# Side chains at a minibinder interface with a hemerythrin-like protein

The target is a hemerythrin-like domain-containing protein from Oceanospirillaceae.

Target sequence: MPLLDLSAVPHVALSFMNDDHATATELANQLHAEIALAQDTNNTAKITELLTELYQHNVEHFAREELQMVDAAFPPYDCHKGEHERVLAQMQDVLSTWQKEHDLSQLSHYLSDVMIPWFIQHINTMDTVTAMFISRQQR

Starting binder sequence: SVEDFVLFFEDWVEEKQRSEPGMSRAKQRAVRLIRATLRKIRRVAAAIDASGDGDEKARNTAYLFRLFATIFNLMLRLL

In silico complex, binder last:
């Protein structure tokens, strides 16, 4: 059972953003599946690997969005970038806590109750406006 | 430019209203607040451009940041 159906991820006006969002969804779903398996297998190394990959994907994705915002002189750039910085700092804390404690319930709660709701909300607001504004400048 | 953003967002709000006949009173209030905030964004951006005082420019830049954050928070009420 996936954490997030890919069809439930909102689409925005820039294809690279949709591609990056799909990759993040796939990584989150793989991580979710490994957390479920780890109840029986204790495979904490794979969970660490996937969480680290998801973090790195987000760093790279946010950097690509931010470059496009700078290139377009997107007026709310600092507001959008600030939200990216908040989320990356939060995720770093989650990764650090996971590595010290290997608390499956805590990590599962972060994914389902914190990250996924934020992901959908962020796409529907800041990403939608950003992508549409940028796409109208690109002819 | 800030003007381009304001015009874009005004179009977005108008399309949202048009696509949702029977919009709730809460959403209609959010639309009014968004429009008022966009008017403030326009005024503050003009004040930044006209300012020769660095302290005033810095204060207005910080205020503009908060106005953009307000716009995104109000947008949630229309979704």
């Amino acid at each position: 059972m996936p954490l997030l159906d890919l069809s439930a991820v909102p689409h925005v006006a820039l294809s690279f953003m949709n591609d990056d969002h799909a990759t993040a969804t796939e990584l989150a779903n793989q991580l979710h599946a490994e957390i479920a398996l780890a109840q029986d297998t204790n495979n904490t190394a794979k969970i660490t690997e996937l969480l680290t990959e998801l973090y790195q994907h987000n760093v790279e994705h946010f950097a690509r969005e931010e470059l496009q915002m700078v290139d377009a002189a997107f007026p709310p750039y600092d507001c959008h970038k600030g939200e990216h910085e908040r989320v990356l700092a939060q995720m770093q804390d989650v990764l650090s806590t996971w590595q010290k404690e290997h608390d499956l319930s805590q990590l599962s709660h972060y994914l389902s109750d914190v990250m996924i709701p934020w992901f959908i909300q962020h796409i529907n607001t800041m990403d939608t406006v950003t992508a549409m504004f940028i796409s109208r400048q690109q002819r | 430019s800030v003007e381009d953003f304001v015009l874009f967002f005004e179009d977005w709000v108008e399309e949202k209203q048009r696509s949702e006949p029977g919009m709730s009173r809460a959403k209609q209030r959010a639309v009014r607040l968004i429009r008022a905030t966009l008017r403030k964004i326009r005024r503050v951006a003009a004040a930044i451009d006209a300012s020769g005082d660095g302290d005033e420019k810095a204060r207005n830049t910080a205020y503009l940041f908060r106005l953009f954050a307000t716009i995104f928070n109000l947008m949630l009420r229309l979704l």

All structures and binding outcomes here are computed predictions, not measurements.

## The binder's N-terminus and helix 3

Step 1 applies S1Y+V2M+L76D to the starting binder, the first parent. S1 only grazes target A73 and P75, V2 grazes target P75, and L76 in helix 3 rests against target Q121 and T125. Predicted affinity falls sharply, and the parent is kept.

Y1 reaches target A73, F133 and Q137, and M2 settles on P75. D76 hydrogen-bonds to target Q121 but leaves T125. Putting a charge where leucine was packed may be costly, although the three substitutions cannot be separated.

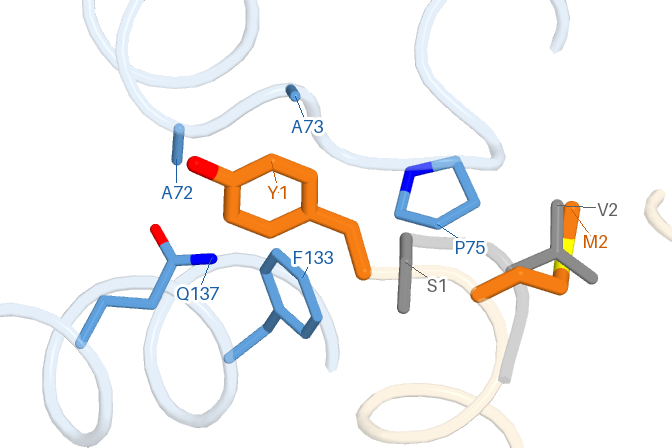
S1Y and V2M near target A72, A73, P75, F133 and Q137, with old side chains in gray, new ones in orange and target residues in blue. Throughout, dashed lines are the polar contacts of just the one model drawn; the description keeps to bonds found in a majority of the models.

Step 2 makes F65R+F68I+L76Q, all in helix 3. In the parent, F65 lies against target D78 and C79, F68 against P75 and P76, and L76 against Q121 and T125. The combination is predicted to destabilize the complex greatly and is dropped.

R65 forms a salt bridge with target D78 but loses C79. I68 keeps only target P76, Q76 keeps only Q121, and binder F5 loses target F74. The new ion pair apparently cannot make up for so much lost packing.

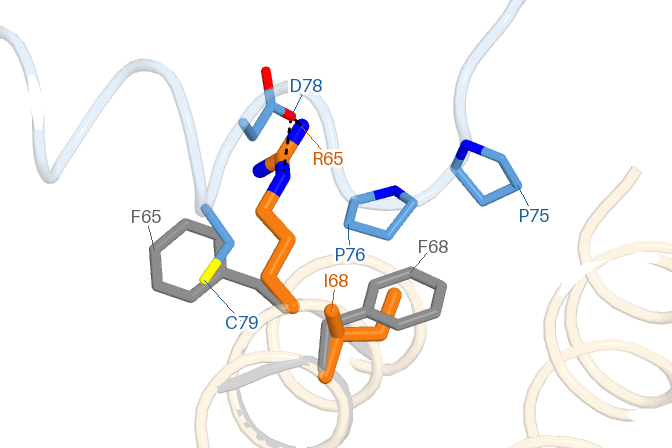
F68I and F65R beside target P75, P76, D78 and C79.

Step 3 is F72W. This helix 3 phenylalanine sits among target P76, C79, M126 and V129. By the model, the variant is far less likely to bind, so F72 stays. The prediction gives W72 no reliable placement, and we can only infer that an indole is too bulky for this hydrophobic site.

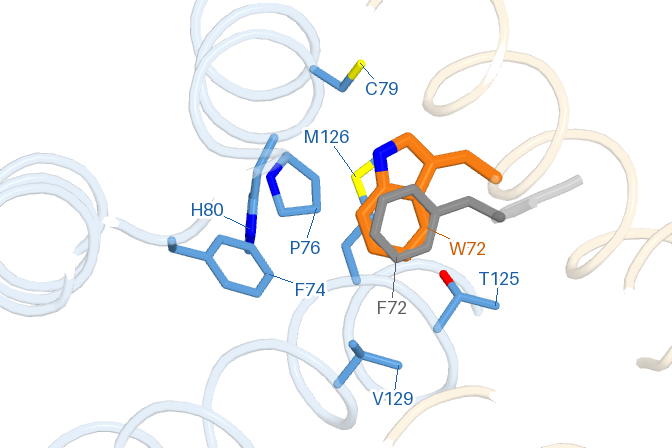
F72W with target F74, P76, C79, H80, T125, M126 and V129.

Step 4, F65N, replaces the ring lying against target D78 and C79 with a small amide. Predicted affinity rises, and this variant becomes the parent.

N65 still touches both residues and adds a hydrogen bond to the backbone of C79, while binder D4 gains contact with target F133. A compact polar side chain may suit the surroundings of acidic D78 better than a phenyl ring does. This comparison alone cannot tell us whether the hydrogen bond matters.

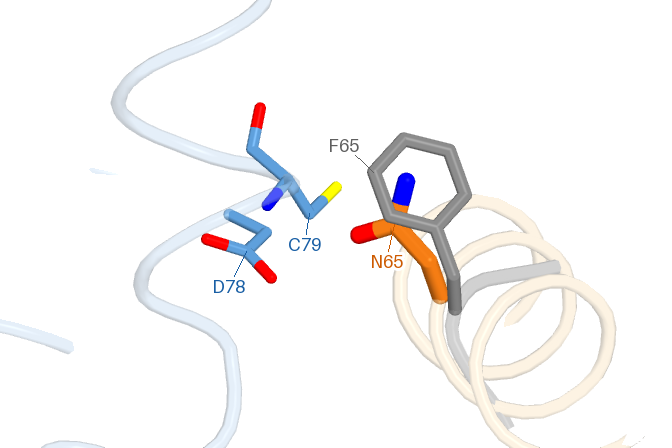
F65N next to target D78 and C79.

## Helix 1 and the target's P75–P76 loop

Step 5 tests F9I in helix 1, where F9 contacts target V129. Predicted affinity is about unchanged, and the parent stays. I9 also reaches V129, suggesting that this contact needs no aromatic ring. Elsewhere, binder F5 loses target P75, and N65 loses both target D78 and its hydrogen bond to C79, with no evident net cost.

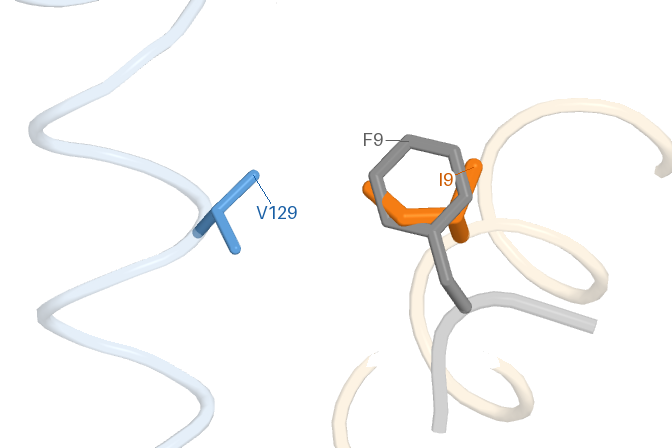
F9I beside target V129.

Step 6 is S1F, at the terminal serine that brushes target A73 and P75. The substitution is predicted to destabilize the complex and is not kept. F1 packs against target A73, so the contacts do not explain the decline. Closer contact is not in itself evidence of a better design.

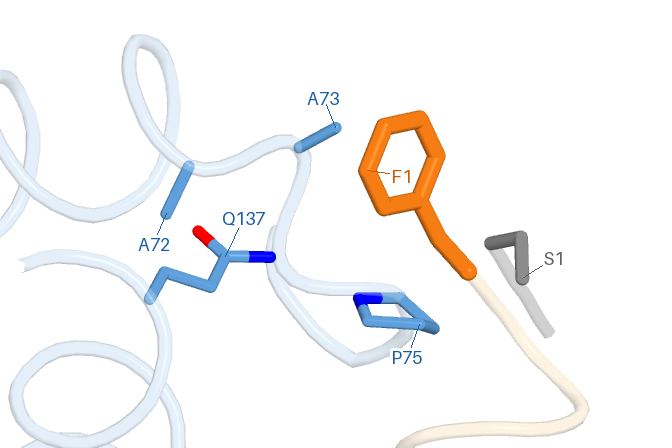
S1F near target A72, A73, P75 and Q137.

Step 7 enlarges three helix 3 side chains with F68W+A69L+L76F. In the current parent, F68 covers target P75, P76 and C79, A69 just reaches C79, and L76 meets Q121 and T125. The model finds the variant about as likely to bind as the parent, which is retained.

W68 and F76 keep their predecessors' partners, and L69 packs against target C79. Binder F5 gains target F133 as D4 loses it, and V2 comes away from target P75. These positions seem to have room for larger hydrophobic groups, with no net benefit from the set.

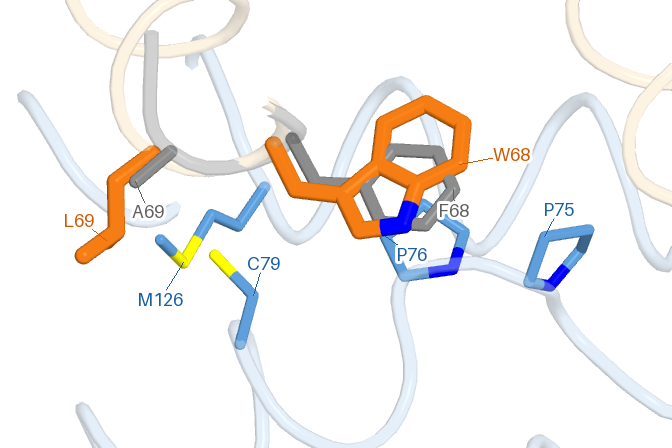
F68W and A69L with target P75, P76, C79 and M126.

Step 8, F68E, puts a carboxylate in place of the ring over target P75, P76 and C79. Predicted affinity falls steeply, and F68 is kept.

E68 touches only target P76, and nearby binder N65 loses its contacts with target D78 and C79. Proline rings offer a nonpolar surface that pairs well with an aromatic face. Glutamate probably covers it poorly and pays a price for shedding water.

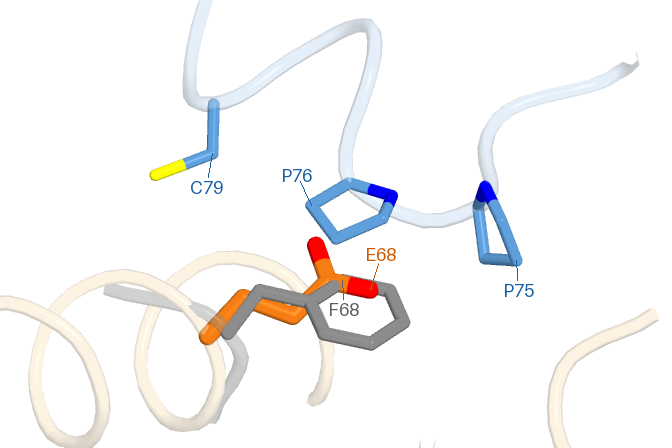
F68E beside target P75, P76 and C79.

Step 9 makes D4V in helix 1, where the aspartate leans on target F133. The predicted stability of the complex holds level, so D4 remains. V4 keeps the contact, and binder F5 also reaches F133. Position 4 appears to have little preference between an acid and a small hydrophobic group.

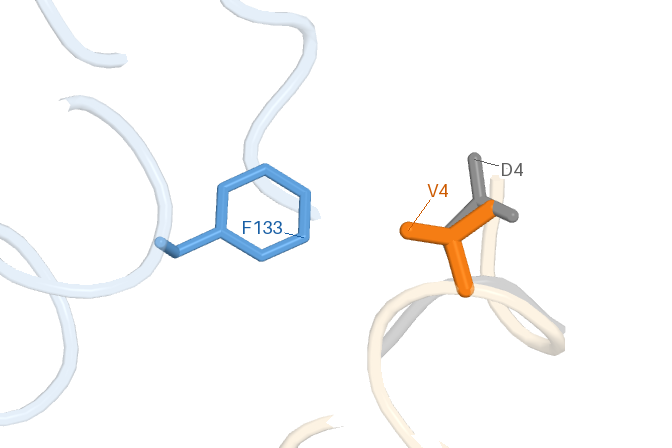
D4V next to target F133.

Step 10 combines W12V+K40I+T61I, one substitution in each binder helix. None of the original residues contacts the target consistently. Predicted affinity stays about the same, and the parent is unchanged.

V12 only skims target M132, while I40 and I61 find no lasting partner. Contact with target F133 passes from binder D4 to F5. Added hydrophobicity presumably does little where there is no target surface to cover.

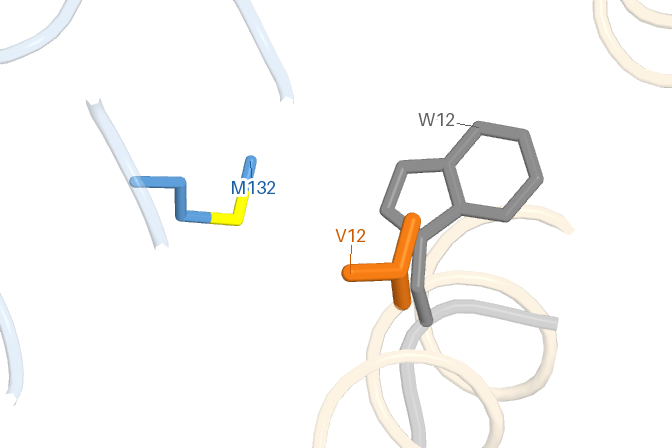
W12V near target M132.

## Along helix 3

Step 11 is F72V, which shrinks the side chain enclosed in this parent by target P76, C79, T125, M126 and V129. It is predicted to destabilize the complex severely and is discarded.

The model cannot place V72 against the target with confidence. Since tryptophan also fares badly, hydrophobicity alone seems insufficient. The site probably selects for size and shape, with valine too short to fill it and tryptophan too large to fit.

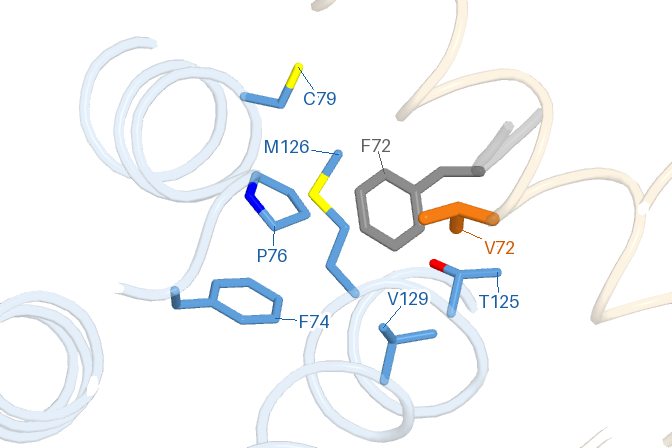
F72V with target F74, P76, C79, T125, M126 and V129.

Step 12 introduces N65H+M75Y+L79S. N65 touches target D78 and C79 and hydrogen-bonds to the latter's backbone, M75 spans target T125 and V129, and the terminal L79 rests on target N124. Predicted affinity shows no clear change, and the parent stands.

H65 keeps both neighbors without the hydrogen bond, Y75 keeps target T125 and V129 and adds T128, and S79 disengages. Binder W12 now meets target M132, and binder E15 forms a salt bridge with target R136. Gains and losses may cancel, but neither the hydrogen bond nor the terminal contact looks essential.

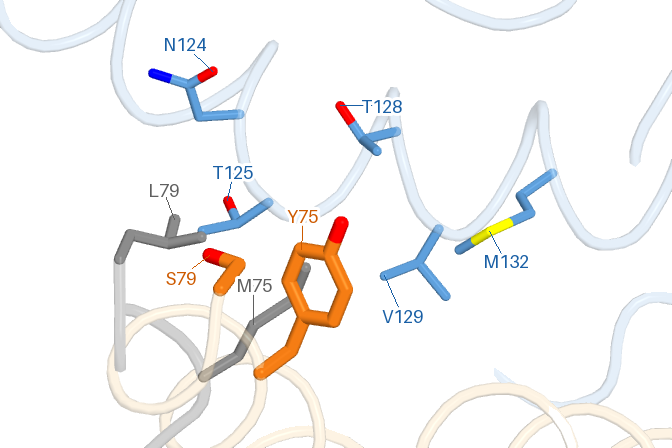
M75Y and L79S near target N124, T125, T128, V129 and M132.

Step 13, F68Y, adds a hydroxyl to the ring on target P75, P76 and C79. By the model, binding is about as likely as before, and F68 stays.

Y68 holds the same partners, although binder V2 loses target P75 and F5 loses target V129. Together with the tryptophan and glutamate variants, this suggests that position 68 needs an aromatic face and is flexible about which one.

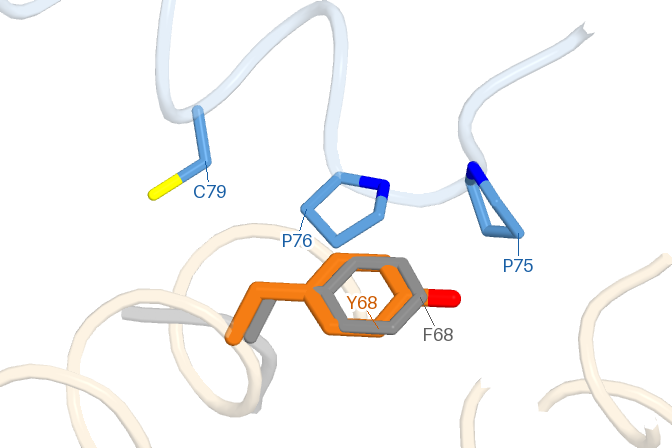
F68Y beside target P75, P76 and C79.

Step 14 makes Y63R at a helix 3 position with no persistent target contact. Predicted affinity is essentially level, and the substitution is not carried forward. R63 also stays clear of the target, which likely explains why the new charge is tolerated. Binder V2 again loses target P75 without apparent harm.

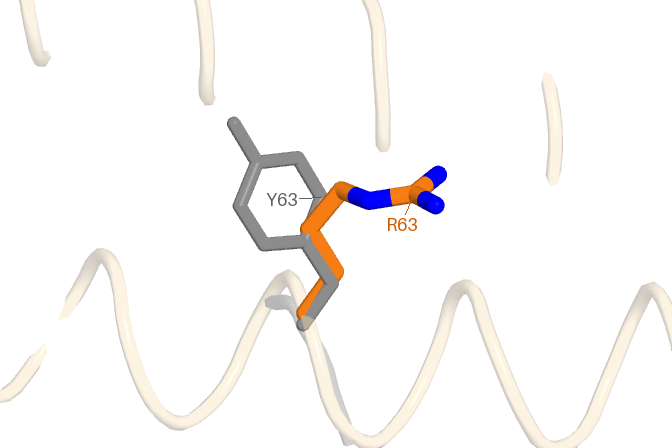
Y63R, with no target residue close enough to be drawn.

## The shared face of helices 1 and 3

Step 15 is F5S in helix 1. F5 bridges the target's loop residues F74, P75 and P76 and its helical residue V129. The variant is much less likely to bind, by the model, and is set aside.

S5 makes only glancing contact with target P75, P76 and F133. A short polar side chain presumably leaves bare the nonpolar patch that the ring covers between loop and helix.

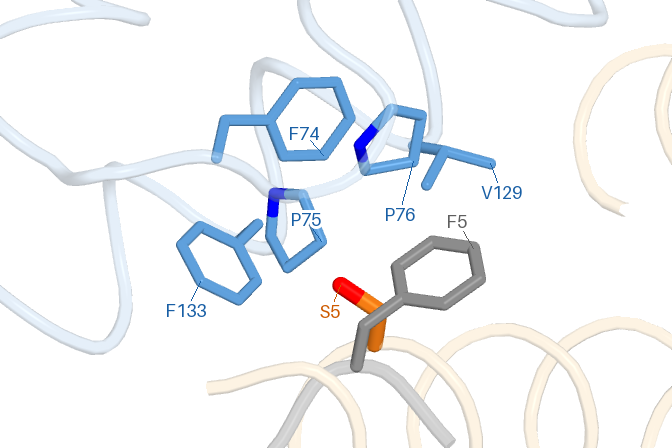
F5S with target F74, P75, P76, V129 and F133.

Step 16 applies V2W+F68V+F72T. V2 touches target P75, F68 covers P75, P76 and C79, and F72 fills the site between target P76, C79, T125, M126 and V129. Predicted affinity falls by a wide margin, and the parent is kept.

W2 lies on both target prolines, but V68 loses P75 and T72 merely brushes T125 and M126. Binder N65 loses its contacts too. A new salt bridge from binder D11 to target R136 and packing of binder W12 on target M132 do not compensate. Losing the ring at 72 could be enough, given F72V, though this step does not isolate it.

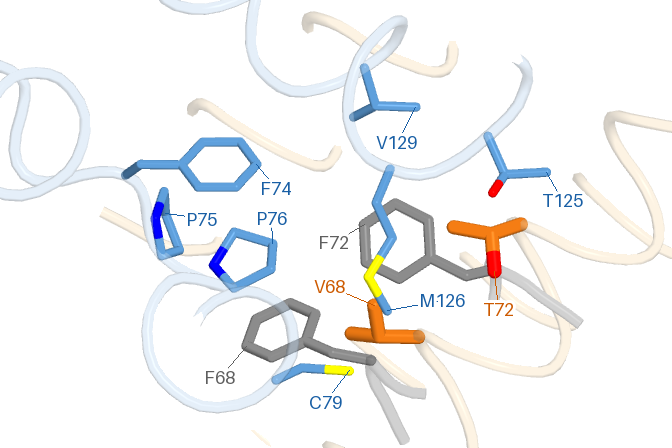
F72T and F68V with target F74, P75, P76, C79, T125, M126 and V129.

Step 17 makes F8V+A69K+L79P. F8 in helix 1 contacts target V129, M132, F133 and R136, A69 lightly touches target C79, and L79 rests on target N124. The set is predicted to stabilize the complex, and this variant becomes the parent.

V8 keeps all of its position's partners except V129, K69 packs against target C79, and P79 has no regular contact. Binder F5 gains target F133, and D11 packs against target R136 and forms a salt bridge with it. N65 loses target D78 and C79, hydrogen bond included. A smaller residue at 8 may let helix 1 settle differently, but no single substitution can take the credit.

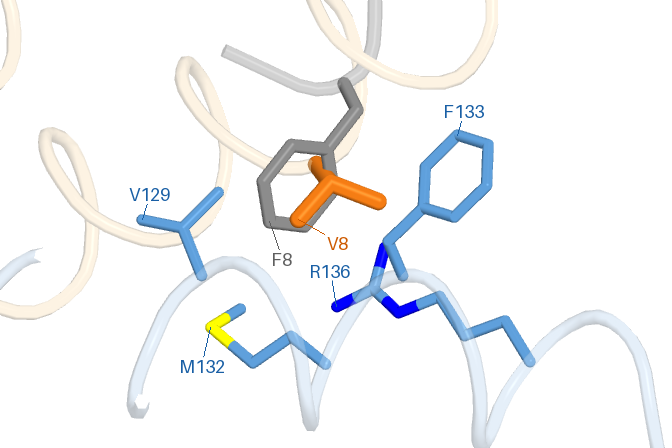
F8V near target V129, M132, F133 and R136.

Step 18 is M75L, at the helix 3 methionine spanning target T125 and V129. Predicted affinity falls sharply, so M75 stays.

L75 reaches only target T125, while binder D4 loses target F133 and F68 loses target C79. Reach is the likely issue: methionine and the tyrosine of step 12 both extend to V129, whereas the shorter, branched leucine does not.

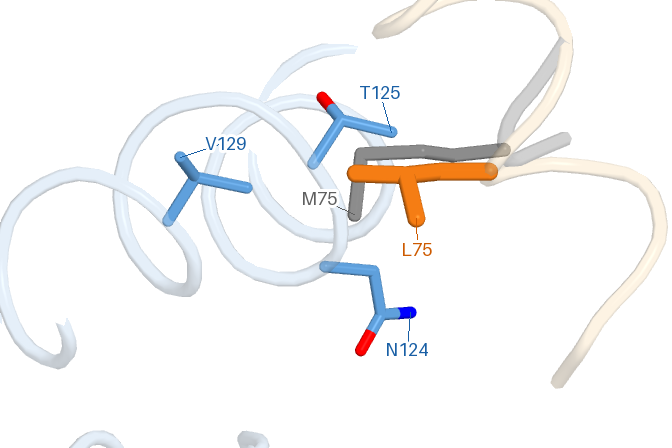
M75L beside target N124, T125 and V129.

## The whole interface

The best design in the series carries F65N from step 4 and F8V+A69K+L79P from step 17. Its predicted affinity is far above that of the start, and its interface is modelled with confidence.

Final binder sequence: SVEDFVLVFEDWVEEKQRSEPGMSRAKQRAVRLIRATLRKIRRVAAAIDASGDGDEKARNTAYLNRLFKTIFNLMLRLP

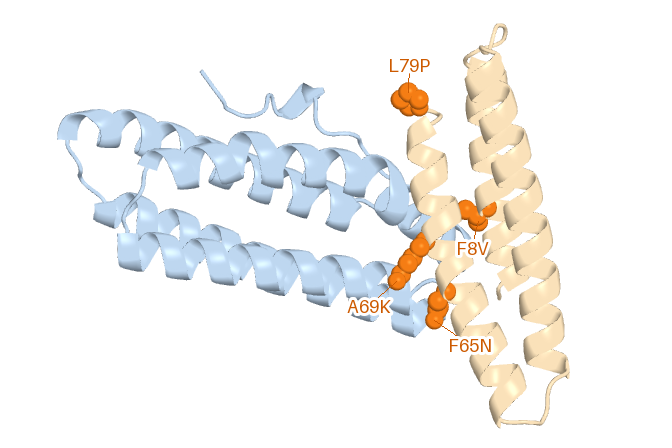
The final complex, with the target in pale blue, the binder in pale orange and side chains that differ from the start as orange spheres.

The predictions favor a binder that covers the nonpolar surface formed by target F74, P75, P76, C79, M126 and V129. Binder positions 5, 68, 72 and 75 carry this interface. The model prefers phenylalanine at 5 and 72, an aromatic ring at 68, and a side chain at 75 long enough to reach target V129. A hydrophobic residue at 76 also looks preferable, though it is only varied in combination.

Around this core, the predictions favor a compact polar residue at binder position 65 and, as a set, V8, K69 and P79, which come with a salt bridge from binder D11 to target R136. Positions 4, 9 and 63 tolerate the substitutions tried. The predictions argue against a bulky ring at position 1, a small polar residue at 5, an acid at 68, a larger or smaller side chain at 72, and leucine at 75. In these models, extra contacts at the rim do not make up for lost packing at the center.